Target, a ribosomal protein of the L7Ae/L30e/S12e/Gadd45 family from Eubacteriales: MNFLSTLGLCRKSGRLIHGFDPVCEELKNPKSKIAGVILASDVSEKTQKEMRFFCDKYSALLSQCDCTMDEIKSVLGKRTGVLAVLDEGLYASLTGEHKGK

Starting nanobody, numbered sequentially along the chain: QVQLQESGGGLVQPGGSLRLSCAASGFTISDNAMSWVRQAPGEGREWVSSIGPKKDRTFYAKSVKGRFTIARDNVKNTLYLLMDSLKSDDTAVYYCAKGATRIPSLFDSWGQGTQVTVSS

Predicted starting complex, target first:
């Protein structure tokens, strides 16, 4: 299953939070079920550094996908560069645990 | 100034064990997320494991979960990776890095690496 199809499953199953501010707010929740955060390929350096700061502070994994914000919009209906996944299995699938070529 | 020095690599047979160390200076390991990343010959860098600040959470790549253990010693300001049940696929240069990201370009600093070779 490719990234965008799996992302659609995350949304449909209620396992996705998207957007910088909603993700940061959920990261602060001590009962948060965020398994990890994924950045779009074309987010700004500022967004990368800020999200790294929050993920480091609140002990969440941070990954980046190959999809642009426009490609993510085609699945979610909104242009966003920041995705939080609320399921470890779905996060592993989206991030491609295998870092080879 | 932040400095990281990895050590403890070597040649080991399949099924063997190693403990990697990463001595840190210029910052306090317990206040920061820390990671191990590895790079096999001819491949990109692969995230292995992370530990959050205050020893709260540990994270492992699927390929190493159950075999590797990340830990730190706050008195010695040192990060460890305990590697058990080593396989040939674990052969790589292992780096420690500051941060819990799977995005290698976002690590602020890392060491020069320590070689682990698993061969019969």
């Amino acid at each position: 299953m490719n990234f965008l199809s799996t992302l659609g499953l995350c949304r449909k199953s209620g396992r996705l939070i998207h957007g910088f501010d909603p993700v940061c707010e959920e990261l602060k929740n001590p009962k948060s079920k965020i398994a990890g955060v994924i950045l779009a390929s074309d987010v700004s350096e500022k967004t990368q550094k800020e999200m790294r700061f929050f993920c480091d502070k609140y002990s969440a994994l941070l990954s980046q996908c190959d999809c642009t914000m426009d490609e993510i919009k085609s699945v979610l209906g909104k242009r966003t560069g920041v995705l939080a996944v609320l399921d470890e299995g779905l996060y592993a699938s989206l991030t491609g645990e295998h870092k080879g070529k | 100034q932040v400095q990281l020095q990895e050590s403890g690599g070597g040649l080991v047979q399949p099924g063997g064990s190693l403990r990697l160390s990463c001595a840190a200076s210029g910052f306090t390991i317990s206040d920061n997320a820390m990671s191990w990343v590895r790079q096999a010959p001819g491949e990109g860098r692969e995230w292995v494991s992370s530990i959050g600040p205050k020893k709260d959470r540990t994270f492992y790549a699927k390929s190493v979960k159950g075999r590797f253990t990340i830990a730190r010693d706050n008195v010695k300001n040192t990060l460890y990776l305990l590697m058990d049940s080593l396989k040939s696929d674990d052969t790589a240069v292992y780096y420690c890095a500051k941060g819990a990201t799977r995005i290698p370009s976002l690590f602020d600093s890392w060491g020069q690496g320590t070689q682990v070779t698993v061969s019969s």

All structures and binding outcomes described here were computed rather than measured.

## Candidate 1: R57L/R102Y

R57L/R102Y rendered the binder less potent in the prediction. Binder Arg57 had hydrogen-bonded to the backbone of target Ser59, and binder Arg102 to target Thr95 and, backbone to backbone, Leu62. The variant could not be placed reliably, so its contacts offered no explanation. The starting design remained the parent sequence, the best design so far.

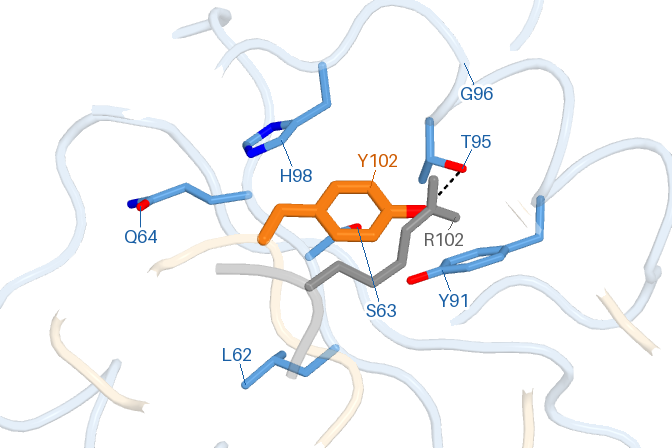
R102Y near target Leu62, Tyr91 and Thr95, with the old side chain gray, the new one orange and target residues blue. Each close-up shows one of several predicted models, with close polar atoms joined by dashes; some don't hold up in repeat predictions, and the text doesn't count them.

## Candidate 2: P53A

P53A was predicted to leave binding about as tight and was not kept. In the binder's CDR2 loop, Pro53 had only grazed target Asp56, Lys57 and Ser59. Alanine made a backbone hydrogen bond to that serine, perhaps offset by lost packing between binder Glu46 and target Lys99.

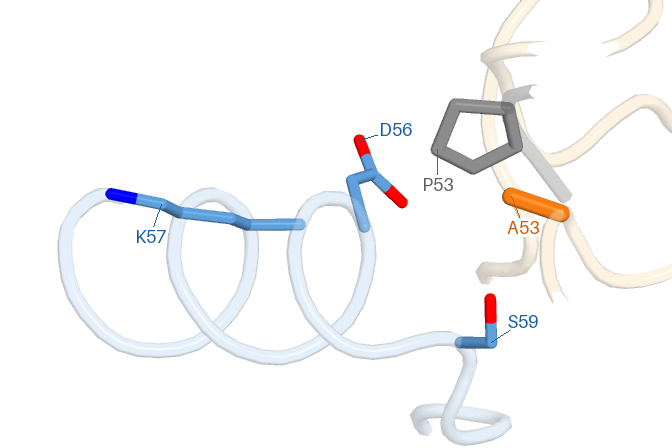
P53A beside target Asp56, Lys57 and Ser59.

## Candidate 3: R102Q/F107L

With R102Q/F107L in CDR3, the binder roughly matched the parent sequence in predicted binding, and the pair was set aside. Gln102 kept the backbone bond with target Leu62 but traded the hydrogen bond to Thr95 for packing against Ser63. Binder position 107 only brushed target Arg52 with either side chain.

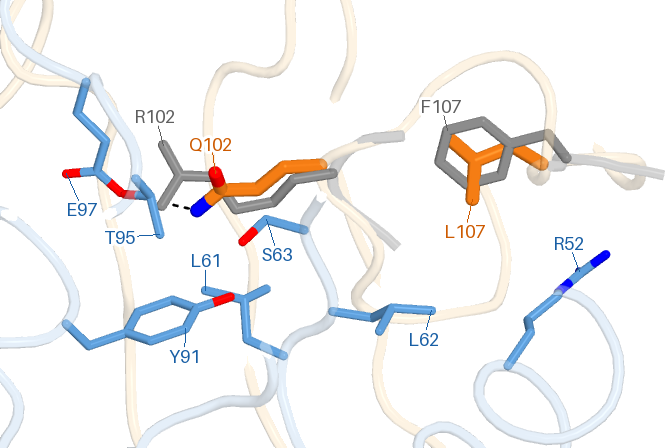
R102Q/F107L with target Arg52, Leu62, Ser63 and Thr95.

## Candidate 4: A100L

In the A100L variant, modelled binding was stronger, making it the parent sequence. Leucine preserved this CDR3 position's backbone hydrogen bond to target Asp56 and added packing against Ser59 and Ala60. The larger nonpolar side chain probably covered surface that alanine could not reach.

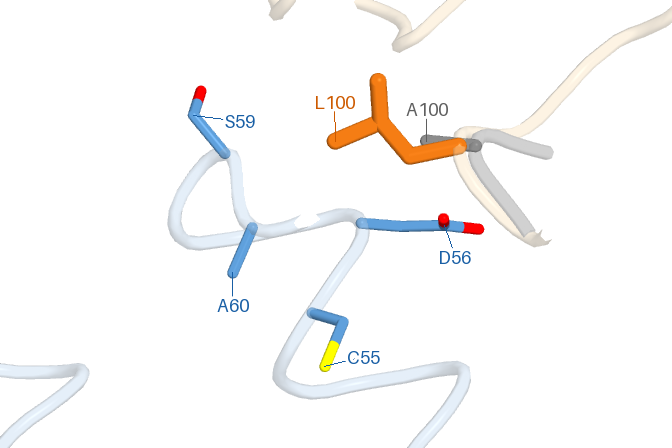
A100L beside target Asp56, Ser59 and Ala60.

## Candidate 5: D56G/R102M

D56G/R102M raised the binder's predicted potency and was carried forward. Binder Asp56 had hydrogen-bonded to target Ser59, whereas glycine made no lasting contact. Binder Met102 kept the backbone bond with target Leu62 and lay against Ser63, giving up arginine's contacts with Leu61 and Thr95. These changes did not readily explain the gain, and neither swap was tested alone.

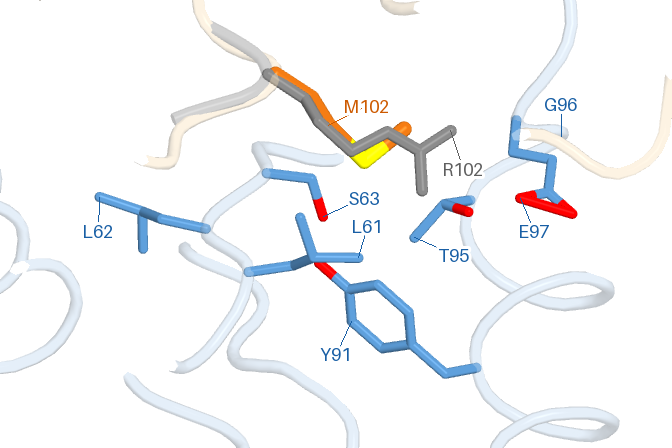
R102M near target Leu61, Leu62, Ser63 and Thr95.

## Candidate 6: F59P

F59P was predicted to leave the binder holding far less tightly and was rejected. In CDR2, Phe59 had rested against target Ser59 and Leu61, while proline reached only the leucine. Loss of the broad aromatic surface, or proline's constraint on the backbone, may have been responsible.

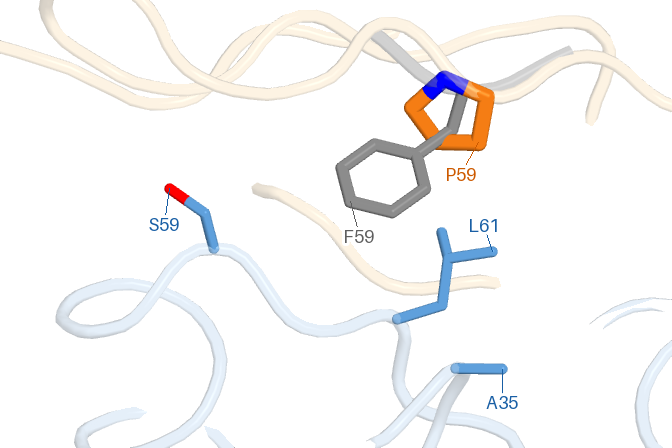
F59P beside target Ala35, Ser59 and Leu61.

## Candidate 7: L100P

With L100P in place, computed binding fell far below that of the parent sequence. Proline, which lacks an amide hydrogen, lost leucine's backbone bond to target Asp56 and its packing on Ser59, Ala60 and Leu61. It touched target Cys55 and Asp56 and bonded to the Leu62 backbone. The binder shifted, and a new salt bridge from its Arg57 to target Glu88 evidently did not compensate.

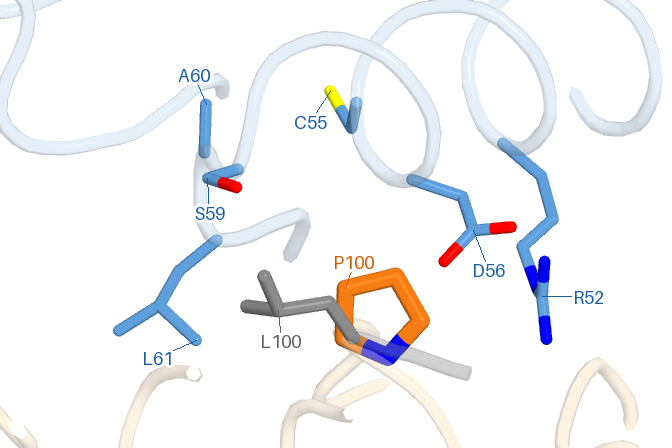
L100P among target Cys55, Asp56, Ser59 and Leu61.

## Candidate 8: K55G/F107L

In the K55G/F107L variant, predicted binding was stronger, and both swaps entered the parent sequence. Before and after, binder position 55 made no stable contact and position 107 only skimmed target Arg52. Binder Thr101 and Met102 gained packing on target Leu62 and Leu61, respectively, suggesting that the pair indirectly helped CDR3 settle.

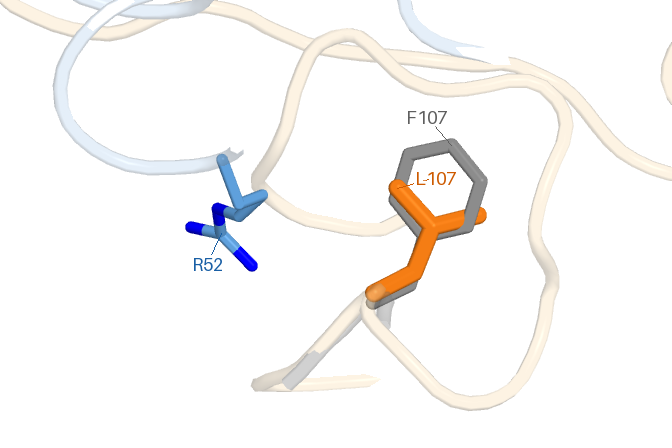
F107L near target Arg52.

## Candidate 9: K54N/D108E

K54N/D108E left predicted potency essentially unchanged and was not adopted. Neither residue at binder position 54 engaged the target steadily. Binder Glu108 retained aspartate's salt bridge with target Arg52 and added packing against it, suggesting that either acidic side chain could serve.

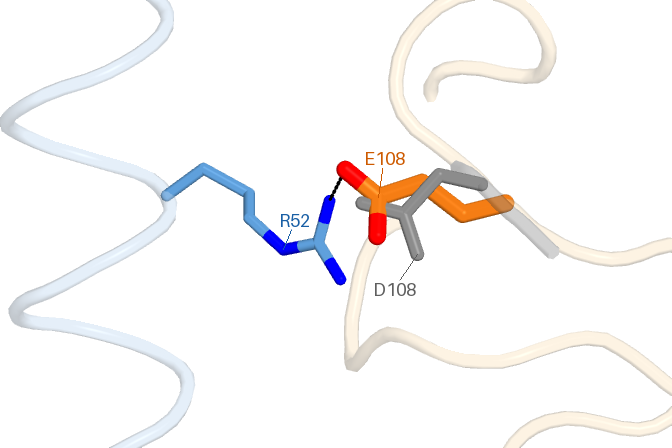
D108E beside target Arg52.

## Candidate 10: L100D/P104Y

L100D/P104Y was expected to loosen binding greatly and was discarded. Binder Leu100 had covered target Asp56, Ser59, Ala60 and Leu61, while binder Pro104 lightly touched target Gly100 and Lys101. No dependable arrangement emerged for the variant. Repulsion between the new aspartate and target Asp56 was plausible, although the tyrosine may also have contributed.

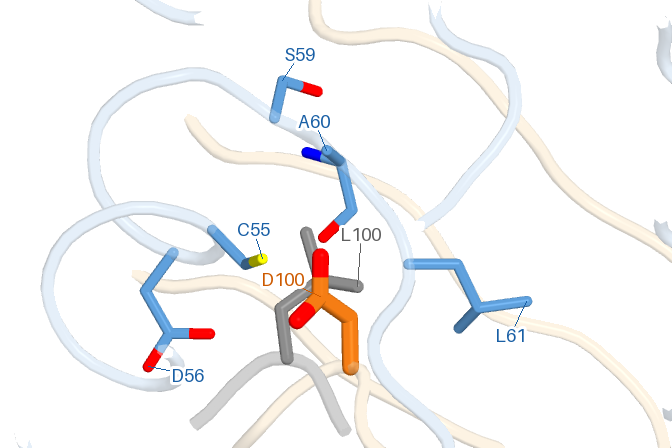
L100D near target Asp56, Ser59, Ala60 and Leu61.

## Candidate 11: G99Q/M102V

With G99Q/M102V, the binder greatly underperformed the parent sequence in the prediction. Binder Gly99 had scarcely met target Arg52 and Asp56; glutamine packed against that aspartate, and binder Leu100 ceased to. Binder Val102 kept methionine's contacts except with target Glu97. Crowding by glutamine or valine's shorter reach could have caused the loss.

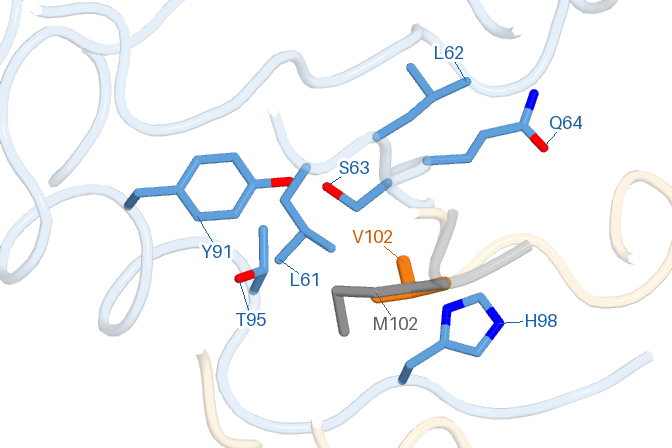
M102V beside target Leu61, Leu62 and Ser63.

## Candidate 12: M102Q

In the M102Q variant, modelled binding was weaker than in the parent sequence. Glutamine maintained the contacts with target Leu61, Leu62 and Ser63, lost Glu97, and both touched and hydrogen-bonded to Tyr91. The new bond may not have repaid the cost of partly burying a polar amide in place of methionine.

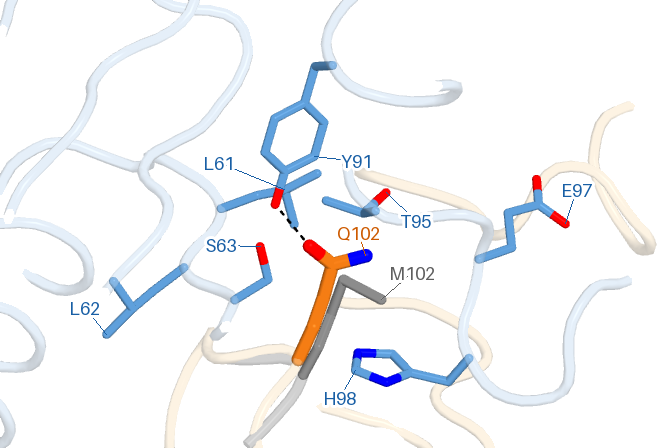
M102Q near target Leu61, Ser63, Tyr91 and Glu97.

## Candidate 13: G52E/L106D

G52E/L106D rendered the binder far less potent in the calculation, with no trustworthy placement on the target. Binder Gly52 had just reached target Ser59, and binder Leu106 had packed against target Gln48 and Arg52, with a backbone hydrogen bond to the latter. Glutamate may have lacked room, or aspartate may have forfeited leucine's packing.

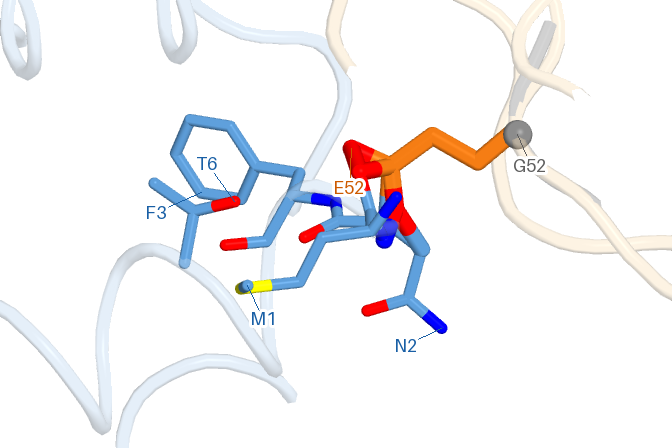
G52E, with the old binder laid onto the new pose, near target Met1, Asn2, Phe3 and Thr6.

## Candidate 14: P104I

P104I was predicted to tighten binding and joined the parent sequence. Where proline had only grazed target Gly100 and Lys101, isoleucine packed against Gly100. Binder Glu43 also gained a salt bridge with target Lys99, and binder Pro53 packed on target Asp56. The larger hydrophobic residue probably helped engage the target's C-terminal tail.

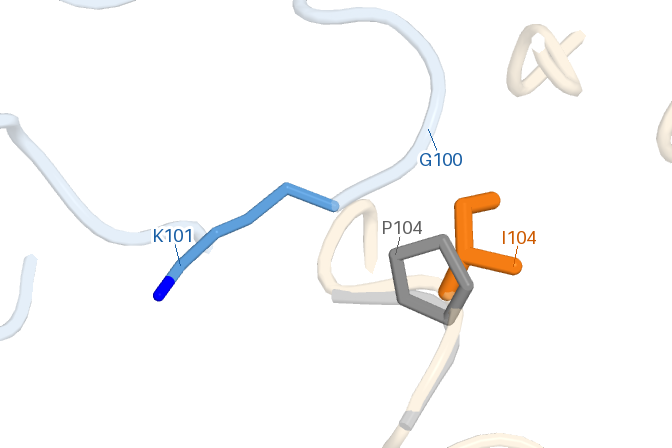
P104I beside target Gly100 and Lys101.

## Candidate 15: R57D/M102G

With R57D/M102G in place, predicted binding fell short of that of the parent sequence. Binder Arg57 had hydrogen-bonded to the backbone of target Ile34; in a shifted pose, aspartate instead bonded to target Ser59 and formed a salt bridge with Lys99. Binder Gly102 kept the backbone bond with target Leu62 but lost all of methionine's packing, which may have outweighed the new contacts.

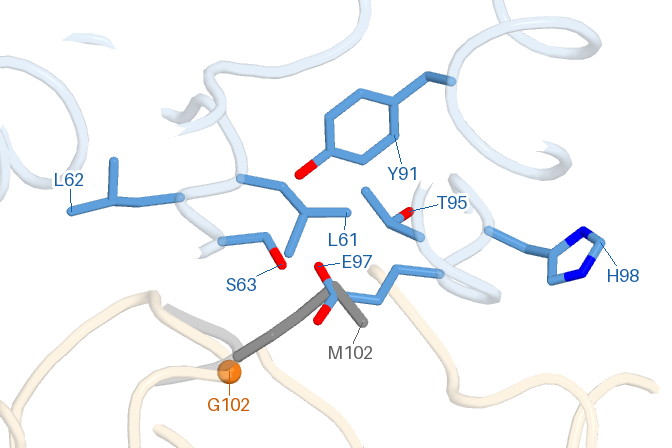
M102G near target Leu61, Ser63, Thr95 and Glu97.

## Candidate 16: L100F

In the L100F variant, computed binding was far weaker than in the parent sequence. Phenylalanine kept most of leucine's contacts and added a backbone bond with target Leu62. However, binder positions 33, 53 and 100 all stopped packing against target Asp56, suggesting that the ring was too bulky for a close fit.

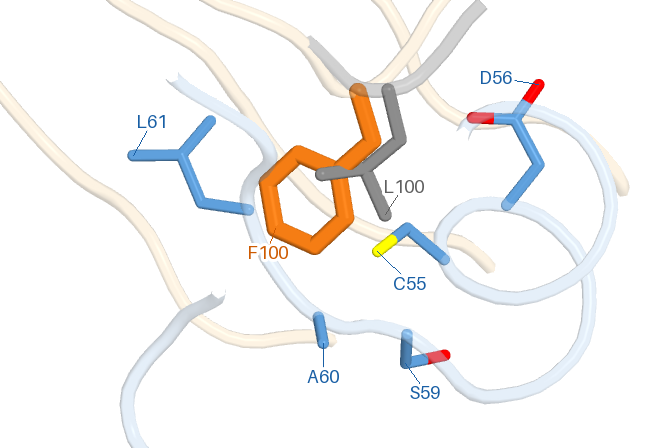
L100F among target Asp56, Ser59, Ala60 and Leu61.

## Candidate 17: T101I

T101I sharply reduced the binder's predicted potency and was rejected. Threonine had packed against target Leu62 and hydrogen-bonded to its backbone. Isoleucine, having no hydroxyl, lay against target Arg52 instead, and binder Leu100 lost its packing on target Asp56. The hydroxyl probably helped anchor CDR3 to the target strand.

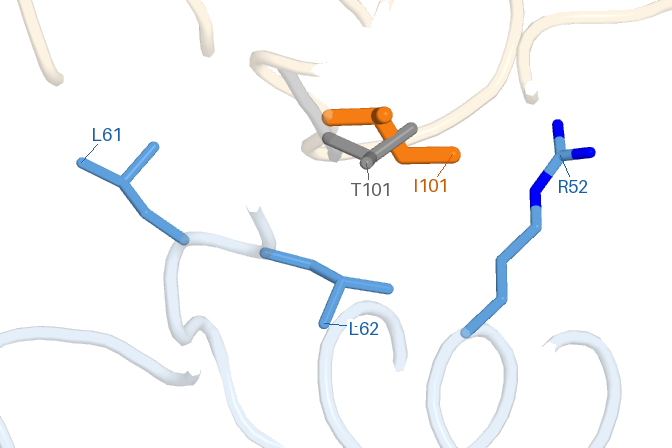
T101I near target Arg52, Leu61 and Leu62.

## Resulting design and target preferences

The best design carried K55G/D56G/A100L/R102M/P104I/F107L and was predicted to bind far better than the starting nanobody.

Its sequence: QVQLQESGGGLVQPGGSLRLSCAASGFTISDNAMSWVRQAPGEGREWVSSIGPKGGRTFYAKSVKGRFTIARDNVKNTLYLLMDSLKSDDTAVYYCAKGLTMIISLLDSWGQGTQVTVSS

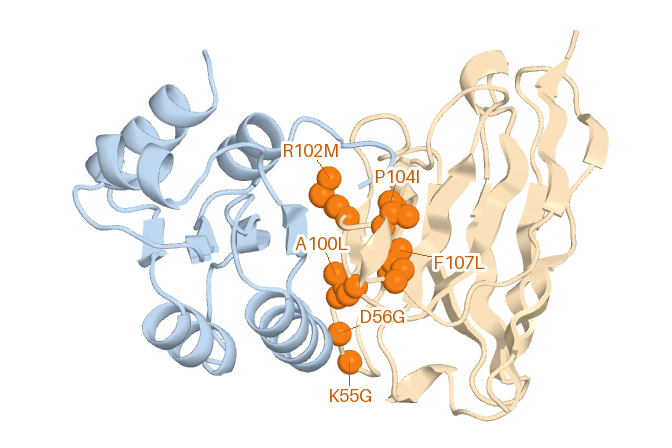
The whole final complex, with the target pale blue, the binder pale orange and side chains differing from the start as orange spheres.

The predictions favored a CDR3 hydrogen-bonded to the target's Leu62 backbone and flanked by well-fitted nonpolar side chains. On the binder, this meant leucine at 100 against target Asp56 and Ser59 to Leu61, threonine at 101, methionine over glutamine at 102, and isoleucine at 104 against the target's tail. Binder Phe59 supplied aromatic packing on target Leu61, while binder Leu106 and either acidic residue at 108 engaged target Arg52. Binder Gly55, Gly56 and Leu107 were adopted only in paired swaps, leaving their individual value uncertain.

The predictions disfavored proline at binder positions 59 and 100, phenylalanine at 100 and isoleucine at 101. Acidic residues at 52, 57, 100 or 106 and glutamine at 99 also fared poorly, though only tested in pairs. Added hydrogen bonds or salt bridges generally brought no predicted gain when existing packing was lost.